A surface rich in alanine poses an awkward chemical problem: its methyl groups offer little to grip, so a binder must fit closely while also satisfying the charged and polar groups nearby. The site here, on the small ribosomal subunit protein bS20 from Bacteria candidate phyla, was such a surface, made of helices, a short loop and the end of the chain. The binder was an antibody Fv. Every structure and outcome described here was computed rather than measured.

Target sequence: MPIIKSAIKRAKQNEVRRKQLLPYRTTMKTMIRRIVDLTKAGKQDEAAKHLAETFKAIDTAAKKNIIHPKNAARKKARVARLVANTQ

Starting design: VH: QVQLVQSGGEVKKPGASVKVSCKASGYTSTIFPISWVRQAPGQGLEWMGWIISGVNDTKYAQKVQGRVSMTIDTHTSTANMELRSLRSDDTAVYYCAKGNFGGGSSSSTEGRIVWGQGTTVTVSS VL: DVVMTQSPLSLPVTLGQPASISCRSSQSLVNSYGINYLSWFQQRPGQSPRRLIYKASNRDSGVPDRFSGSGSGTDFTLKISRVEAEDVGVYYCMQTIQEPRTFGGGTKVEIK

The predicted pose of the binder on its target:
């Protein structure tokens, strides 16, 4: 197989993977942003209603290798503190 | 509905340790904060610290830092507070409470503050 | 730590009359969004505490409307418009803007 054909196939596979993962990254960022915005506005009760689905979105991003498991743990701790604390 | 049922009262000698348990019933969320508040006889309320389940994040008041440990067993939905090196001025009623003290309407399960019944710990020689 | 100072320490009141309790903090309790993180608690004799007010002025569900909170920054007030016999107890303010969270020393409300 020519080197040129192999490079083209690899480039196509990389773009397909990127497009497949983008919705998971976007969902995680949107869920975290919602928790941050609600808690900054003093709406911890409303933020708490979304905590479980936000954790799920973070964990899914880690399962898809979009973020490292350690990064996922830090993100979950941050959103939990925002909801449970005061900030 | 969530209830917090605390362990029974205890009499301890100075230098000993005490472990107060706080069992949540009717709670289905995996993330919940538990605060510990004590009240010496005839005195006001004193915040001791909190723990957030699921992430195991803790914060302790300076006065008890180094002598207190707070844990949550998520399998049994039980929070524990251990206070070591007891002194006579640790004599108090110890309360656990679930919820965010600074925010939230009590119209929702997540916004409601629920208190345990209190556990009397007496430290005497 | 944020120091919370209540006054008066004792507040004898006549039934049906208003009562006012002051709370001052050593630091501002307002965040960058203008939210004041000050809560008021009631403790009836022999009972666990009960939250009355959160975020300075928001009445908790099931709390009678004769209770109101006001204030901003470092100065806060709890008012009872007409004291009833069931209002006897100790009232505490609590800052919730930072850890460690801290209570005021308490104000004992009693019927004279």
């Amino acid at each position: 197989m020519p080197i040129i054909k192999s490079a083209i196939k690899r480039a196509k596979q990389n773009e397909v993977r990127r497009k497949q993962l983008l919705p998971y990254r976007t969902t995680m960022k949107t869920m975290i942003r919602r928790i941050v915005d609600l808690t900054k506005a003093g709406k911890q009760d409303e933020a708490a209603k979304h905590l479980a689905e936000t954790f799920k979105a973070i964990d899914t991003a880690a399962k898809k290798n979009i973020i490292h498991p350690k990064n996922a743990a830090r993100k979950k701790a941050r959103v939990a503190r925002l909801v449970a604390n005061t900030q | 509905q969530v209830q917090l049922v605390q362990s029974g009262g205890e009499v301890k000698k100075p230098g000993a340790s005490v472990k107060v348990s706080c069992k949540a019933s009717g709670y289905t969320s995996t993330i919940f904060p538990i605060s510990w508040v004590r009240q010496a006889p005839g005195q006001g309320l004193e915040w001791m610290g909190w723990i957030i389940s699921g992430v195991n994040d803790t914060k302790y008041a300076q006065k008890v830092q180094g002598r207190v440990s707070m844990t949550i067993d998520t399998h049994t939905s039980t929070a524990n507070m251990e206070l070591r090196s007891l002194r006579s001025d640790d004599t108090a009623v110890y309360y656990c409470a679930k919820g965010n003290f600074g925010g939230g309407s009590s119209s929702s399960t997540e916004g409601r503050i629920v208190w345990g019944q209190g556990t009397t710990v007496t430290v005497s020689s | 730590d944020v120091v919370m100072t209540q006054s008066p320490l004792s507040l004898p009141v006549t039934l049906g009359q208003p009562a006012s309790i002051s709370c001052r903090s050593s630091q501002s309790l307002v965040n960058s969004y203008g939210i004041n993180y000050l809560s008021w608690f009631q403790q009836r004799p022999g009972q666990s505490p009960r939250r009355l007010i959160y975020k300075a002025s928001n009445r908790d569900s099931g709390v009678p409307d004769r209770f109101s909170g006001s204030g901003s920054g470092t100065d806060f007030t709890l008012k009872i418009s007409r004291v009833e016999a069931e209002d006897v107890g100790v009232y505490y303010c609590m800052q919730t803007i930072q850890e460690p969270r801290t209570f005021g020393g308490g104000t004992k409300v009693e019927i004279k």

Numbering ran sequentially along each chain, not by an antibody scheme. Binder residues are labelled heavy or light, and all others belong to the target.

At the start, heavy I31, I52 and V55 covered a largely nonpolar patch that included L51, F55 and A80, and heavy D57 formed a salt bridge with R81. The light chain met the stretch from K40 to Q44 and the target's tail. Each mutant was compared with the working design, the best one so far.

## Mutant 1

Heavy P33->R with light I35->F was inferior by the score. The proline in CDR-H1 had rested on A84, and the isoleucine in CDR-L1 on A41. The mutant could not be placed with confidence, so its contacts were unknown. A long cation or a bulky ring may have fitted poorly against these alanines.

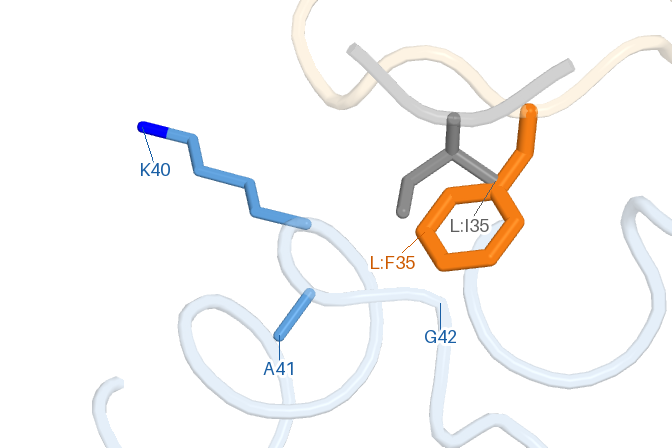
Light I35->F near target K40, A41 and G42, with the old side chain gray, the new one orange and target residues blue. The close-ups each come from a single predicted structure, whose polar contacts are dashed; some don't hold up in repeat predictions, and the text doesn't count them.

## Mutant 2

Heavy G104->Q with heavy G111->N, both in CDR-H3, was predicted to stabilize the complex. Each glycine had only grazed D45. Heavy Q104 now lay against Q44 and D45, while heavy N111 remained marginal. Heavy S105 added a hydrogen bond to D45, and light Y37 settled against Q44. Amides plausibly suited this polar patch, though neither edit was tested alone. This became the working design.

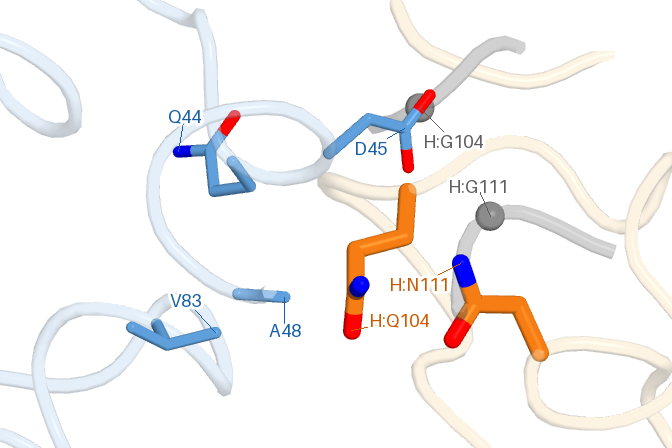
Heavy G104->Q and G111->N with target Q44, D45, A48 and V83.

## Mutant 3

The calculation disfavored heavy P33->Y with light I35->V. The tyrosine reached Q87 as well as A84, and the valine touched A41 as well as G42. However, the pose shifted. New contacts, including heavy F101 on V83, apparently failed to repay the loss of heavy N100's hydrogen bond to the V83 backbone and of packing by heavy V55 on A80 and heavy D57 on R81.

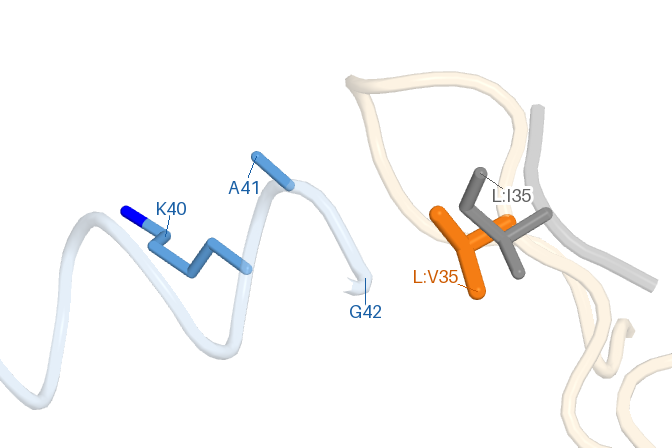
Light I35->V beside target K40, A41 and G42.

## Mutant 4

With heavy F101->L and light I35->V, predicted binding was weaker. Neither side chain at heavy 101 engaged the target steadily, and the valine kept the contact with G42. The losses lay elsewhere: heavy Q104 left Q44, and heavy S105 lost its hydrogen bonds to D45. CDR-H3 may have been disturbed indirectly.

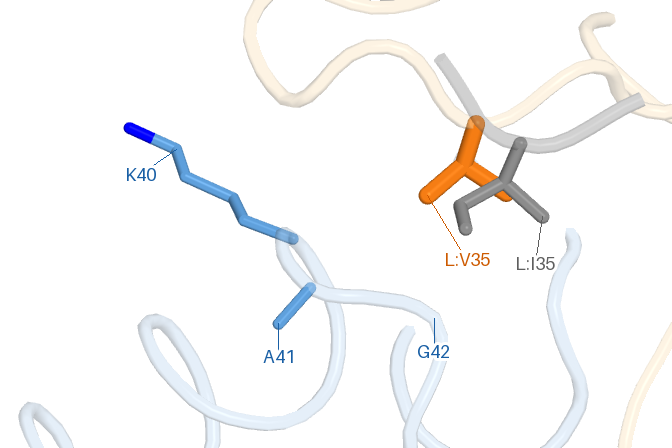
Light I35->V shown with target K40, A41 and G42.

## Mutant 5

Heavy S105->I with light I35->G was predicted to diminish binding greatly. The serine had bonded to D45 through both backbone and side chain, and the isoleucine had covered G42. No reliable pose emerged. On chemical grounds, the first edit removed a hydroxyl partner for the carboxylate and the second removed nonpolar cover, so either could have mattered.

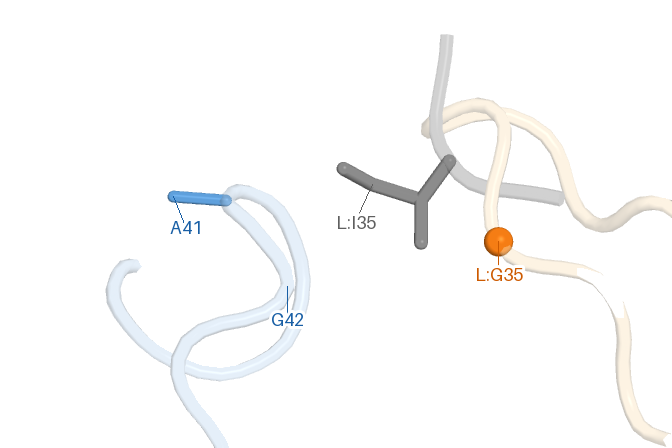
Light I35->G next to target A41 and G42.

## Mutant 6

Heavy I31->S with light Y37->F was far inferior by the score. The small, polar serine gave up the isoleucine's packing on L51 and F55. The phenylalanine stayed on N85 but, lacking a hydroxyl, lost the tyrosine's hydrogen bond to Q44, along with its packing there. Heavy Q104 and S105 also lost their holds on Q44 and D45. Both nonpolar and polar anchors seemed to have suffered.

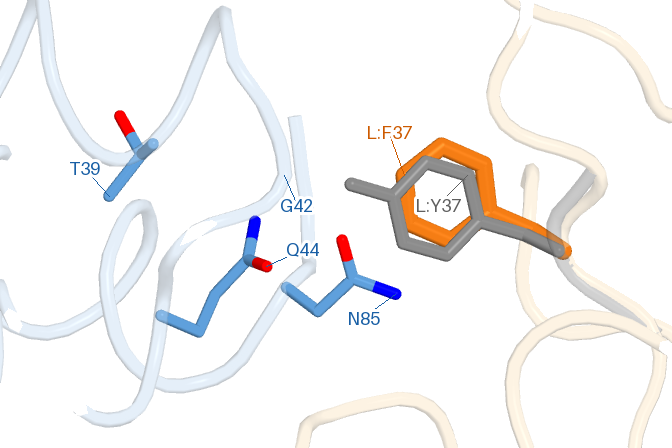
Light Y37->F among target T39, G42, Q44 and N85.

## Mutant 7

Heavy G103->I with light T96->V was predicted to destabilize the complex. The isoleucine pressed on Q44, which the glycine had only brushed, and the valine kept the backbone hydrogen bond to N85. Yet light Y37 stopped packing on Q44, and hydrogen bonds from heavy S105 to D45 and light N31 to the K40 backbone disappeared. The branched side chain may have crowded this polar corner.

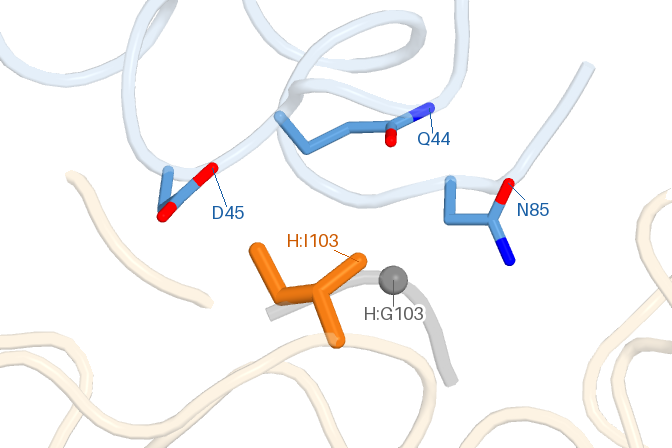
Heavy G103->I with target Q44, D45 and N85.

## Mutant 8

Predicted binding was much weaker with light Y37->F and light R101->Q. The phenylalanine left Q44 and N85 for T86. The glutamine, shorter than arginine and uncharged, lost the hydrogen bond to the N85 backbone. Heavy I52 gained packing on A84, but heavy Q104 left Q44 and heavy S105 lost a bond to D45. Removing two hydrogen-bond donors together was probably costly.

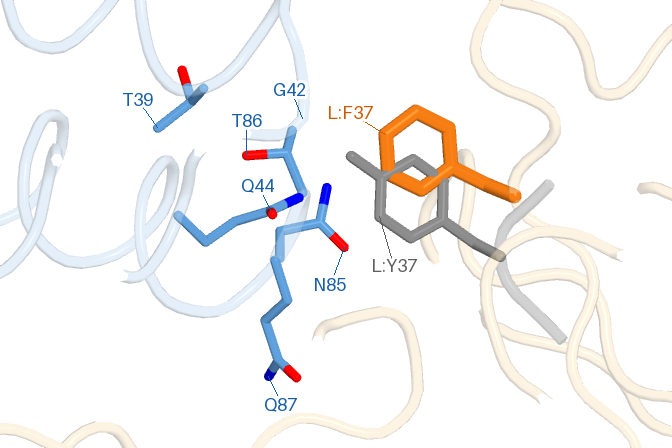
Light Y37->F amid target T39, G42, Q44 and the tail from N85 to Q87.

## Mutant 9

Heavy Q104->G with light Y37->F was disfavored by the calculation. The glycine gave up packing on Q44 and D45, the phenylalanine moved to Q87, and heavy S105 lost a bond to D45. Even relief of the like-charge approach between heavy K59 and R81 did not compensate. All the mutants so far with light F37 had lost its bond to Q44, which suggested a role for the tyrosine hydroxyl, although each carried another edit.

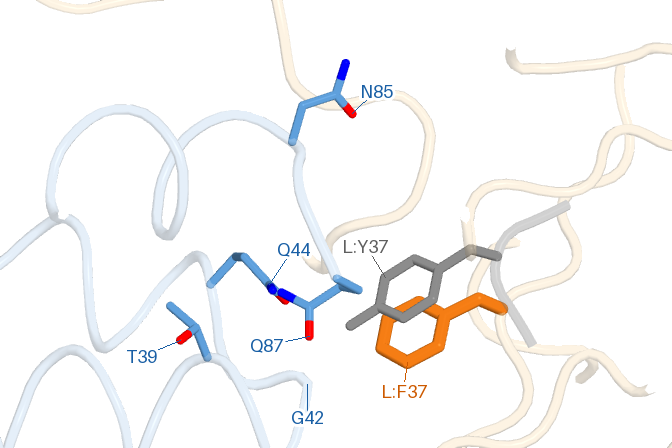
Light Y37->F with target T39, G42, Q44, N85 and Q87.

## Mutant 10

Heavy P33->Y with heavy F101->L was predicted to boost binding. The tyrosine kept the contact with A84 and both packed against and hydrogen-bonded to Q87. The leucine lay on A80, V83 and A84, where the phenylalanine had made no lasting contact. As the pose shifted, heavy N100 gained a backbone bond to Q87 and heavy I31 reached A52, while heavy I52, V55 and D57 gave up some packing on A80 and R81.

Each edit had lost ground when paired with light I35->V, so they may have depended on each other, with leucine fitting the shallow helix face in the pose that tyrosine encouraged. Both were carried into the working design.

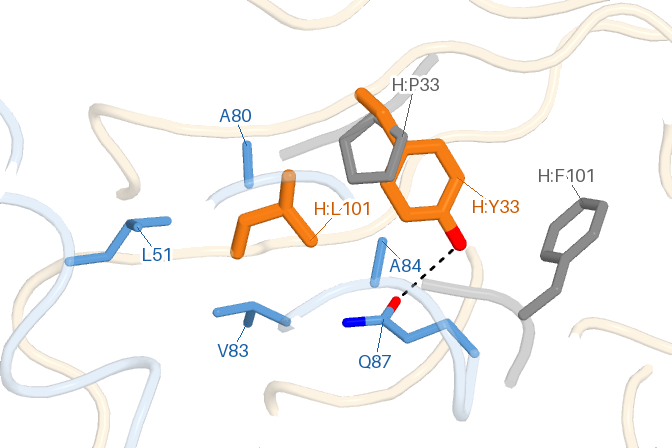
Heavy F101->L and P33->Y with target L51, A80, V83, A84 and Q87, the old binder laid onto the new pose.

## Mutant 11

The calculation strongly disfavored heavy G99->K with heavy I113->Q. Both original residues had only skimmed Q87. The lysine now packed on it and formed a hydrogen bond, while the glutamine made no stable contact. Light K55 gained a bond to Q44, but heavy Y33 and N100 lost theirs to Q87, and heavy L101 left A80. The lysine may have displaced better partners.

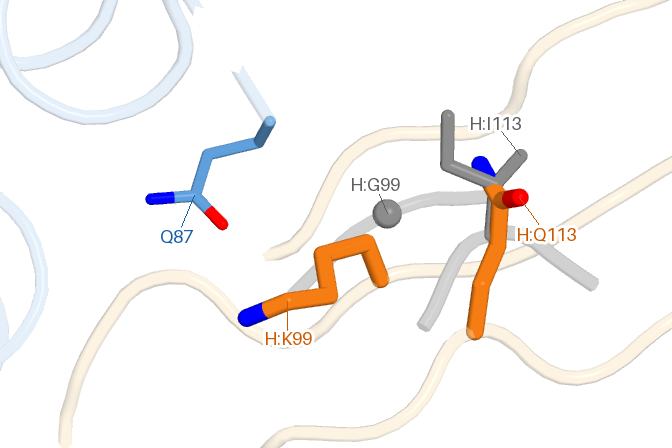
Heavy G99->K and I113->Q around target Q87.

## Mutant 12

Light Y54->H with light R101->A was predicted to destabilize the complex severely. The framework tyrosine had scarcely met T86, and the histidine held no contact. The arginine had bonded to the backbone of A84 and Q87, which alanine's methyl group could not do. Heavy Y33 and N100 also lost their bonds to Q87, suggesting that the arginine helped position the tail.

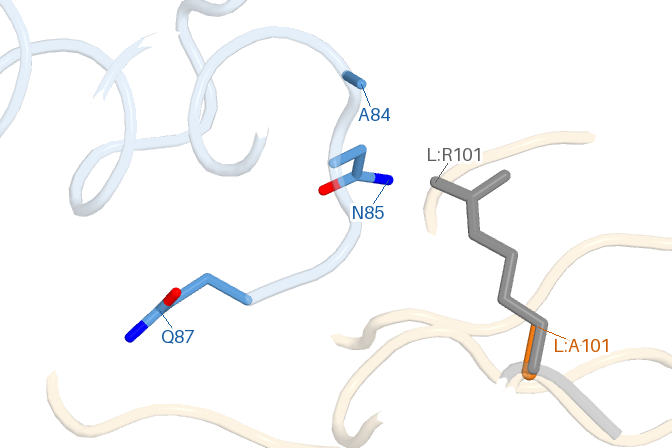
Light R101->A near target A84, N85 and Q87.

## Mutant 13

Heavy T109->S with light I35->V left predicted binding about the same. Heavy 109 stayed clear of the target, and valine covered A41 and G42 as isoleucine had, so the smaller branched side chain seemed sufficient. Heavy Y33 lost its packing on A84 at no evident cost. The working design was retained.

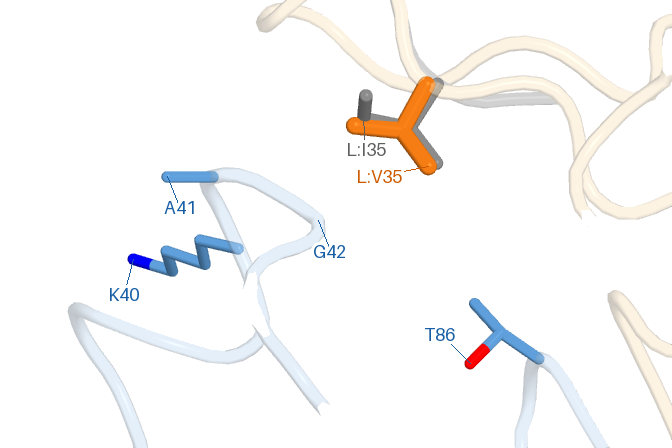
Light I35->V with target K40, A41, G42 and T86.

## Mutant 14

The calculation was essentially indifferent to light I35->V with light E99->L. The valine kept G42 but not A41. Glutamate and leucine alike only brushed R81, so the glutamate had apparently offered no useful salt bridge to lose.

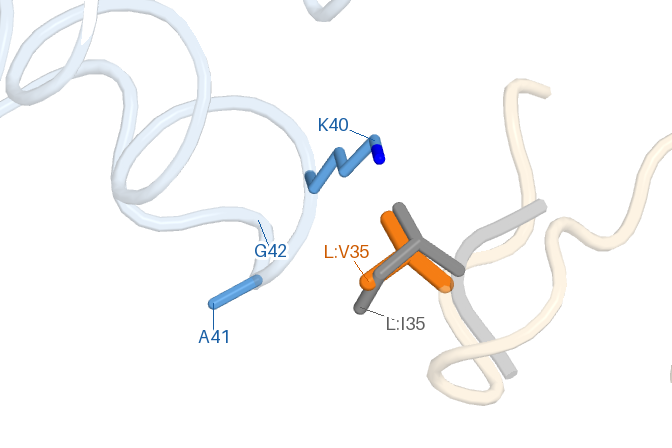
Light I35->V alongside target K40, A41 and G42.

## Mutant 15

Heavy F32->Y with light I35->V was comparable to the working design by the score. Neither ring at heavy 32 held the target, leaving the added hydroxyl without a partner there. The valine preserved the packing on A41 and G42.

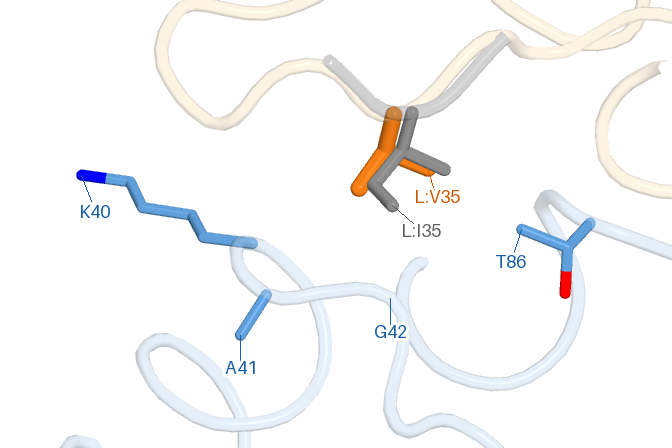
Light I35->V near target K40, A41, G42 and T86.

## Mutant 16

Heavy F32->Y with light E99->L was predicted neither to boost nor to diminish binding appreciably. The tyrosine stayed away from the target. The leucine did pack on R81, more closely than the glutamate had, but this added contact brought no evident benefit.

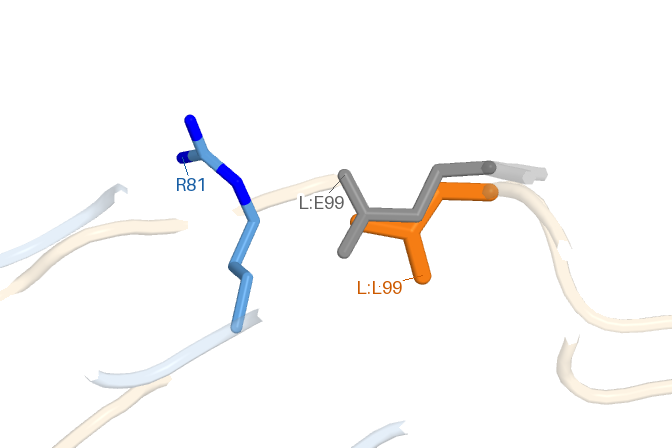
Light E99->L beside target R81.

## Mutant 17

For heavy T109->S with light E99->L, predicted binding hardly changed. The serine, like the threonine, had no steady partner on the target, and the leucine merely grazed R81. Both positions appeared peripheral.

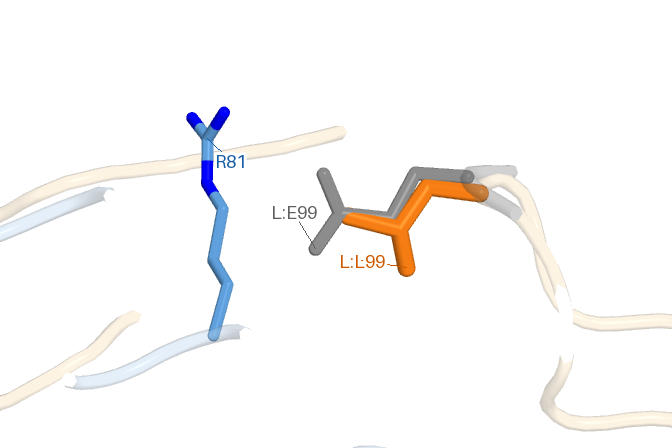
Light E99->L facing target R81.

## Mutant 18

Heavy Y33->S with heavy G102->R was predicted to diminish binding sharply. Serine kept a hydroxyl but lacked the ring's reach, losing the packing on A84 and Q87 and the hydrogen bond. The arginine lay on D45 without a salt bridge, whereas the glycine had skirted A48 and L51. Despite gains elsewhere, heavy I31 left A52, heavy L101 left A80 and heavy N100 lost its bond to Q87. Lost reach and added bulk could both have contributed.

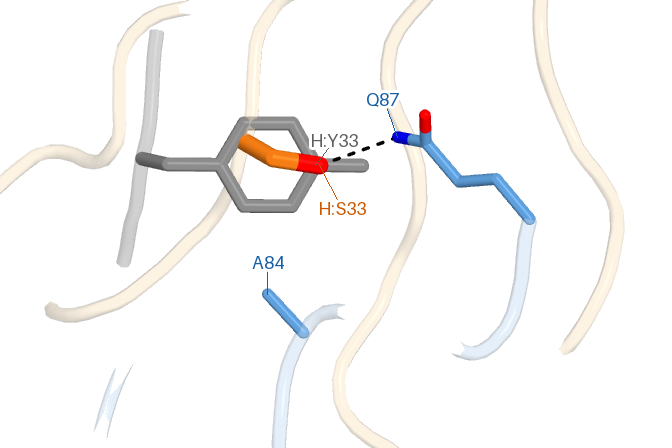
Heavy Y33->S with target A84 and Q87.

## The resulting design

The best design overall was mutant 10, carrying heavy P33->Y, F101->L, G104->Q and G111->N. It was far superior to the start by the score, although its predicted interface was only moderately confident.

Final design: VH: QVQLVQSGGEVKKPGASVKVSCKASGYTSTIFYISWVRQAPGQGLEWMGWIISGVNDTKYAQKVQGRVSMTIDTHTSTANMELRSLRSDDTAVYYCAKGNLGGQSSSSTENRIVWGQGTTVTVSS VL: DVVMTQSPLSLPVTLGQPASISCRSSQSLVNSYGINYLSWFQQRPGQSPRRLIYKASNRDSGVPDRFSGSGSGTDFTLKISRVEAEDVGVYYCMQTIQEPRTFGGGTKVEIK

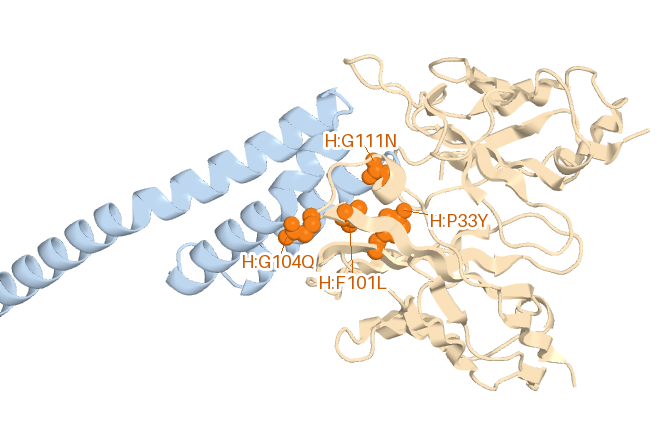
The whole final complex, with the target pale blue, the binder pale orange and side chains that differ from the start as orange spheres.

## What the target asked of a binder

The predictions favored aliphatic side chains on the nonpolar helix faces: heavy I31 on L51, A52 and F55, heavy I52 and V55 around A77 and A80, and heavy L101 on A80, V83 and A84. Heavy D57 supplied the countercharge for R81. At light 35, over A41 and G42, isoleucine and valine served about equally in the final background.

At the tail, the predictions favored hydrogen-bond donors with reach: tyrosine at heavy 33, paired with leucine at heavy 101, and arginine at light 101, supported by heavy N100 and light T96. Near Q44 and D45 they favored polar residues, namely the amides at heavy 104 and 111, serine at heavy 105 and tyrosine at light 37. In the final pose, heavy N111 was the one bonded to D45, while light N31 and K55 held the backbone of K40 and G42.

The calculation disfavored mutants that shortened these anchors, stripped their donors or put bulky residues in place of heavy G99, G102 or G103, though paired edits left individual blame uncertain. The edits tried at heavy 32, heavy 109 and light 99 offered little. What the predictions favored was a close nonpolar fit on the helices that left the hydrogen bonds to the tail intact.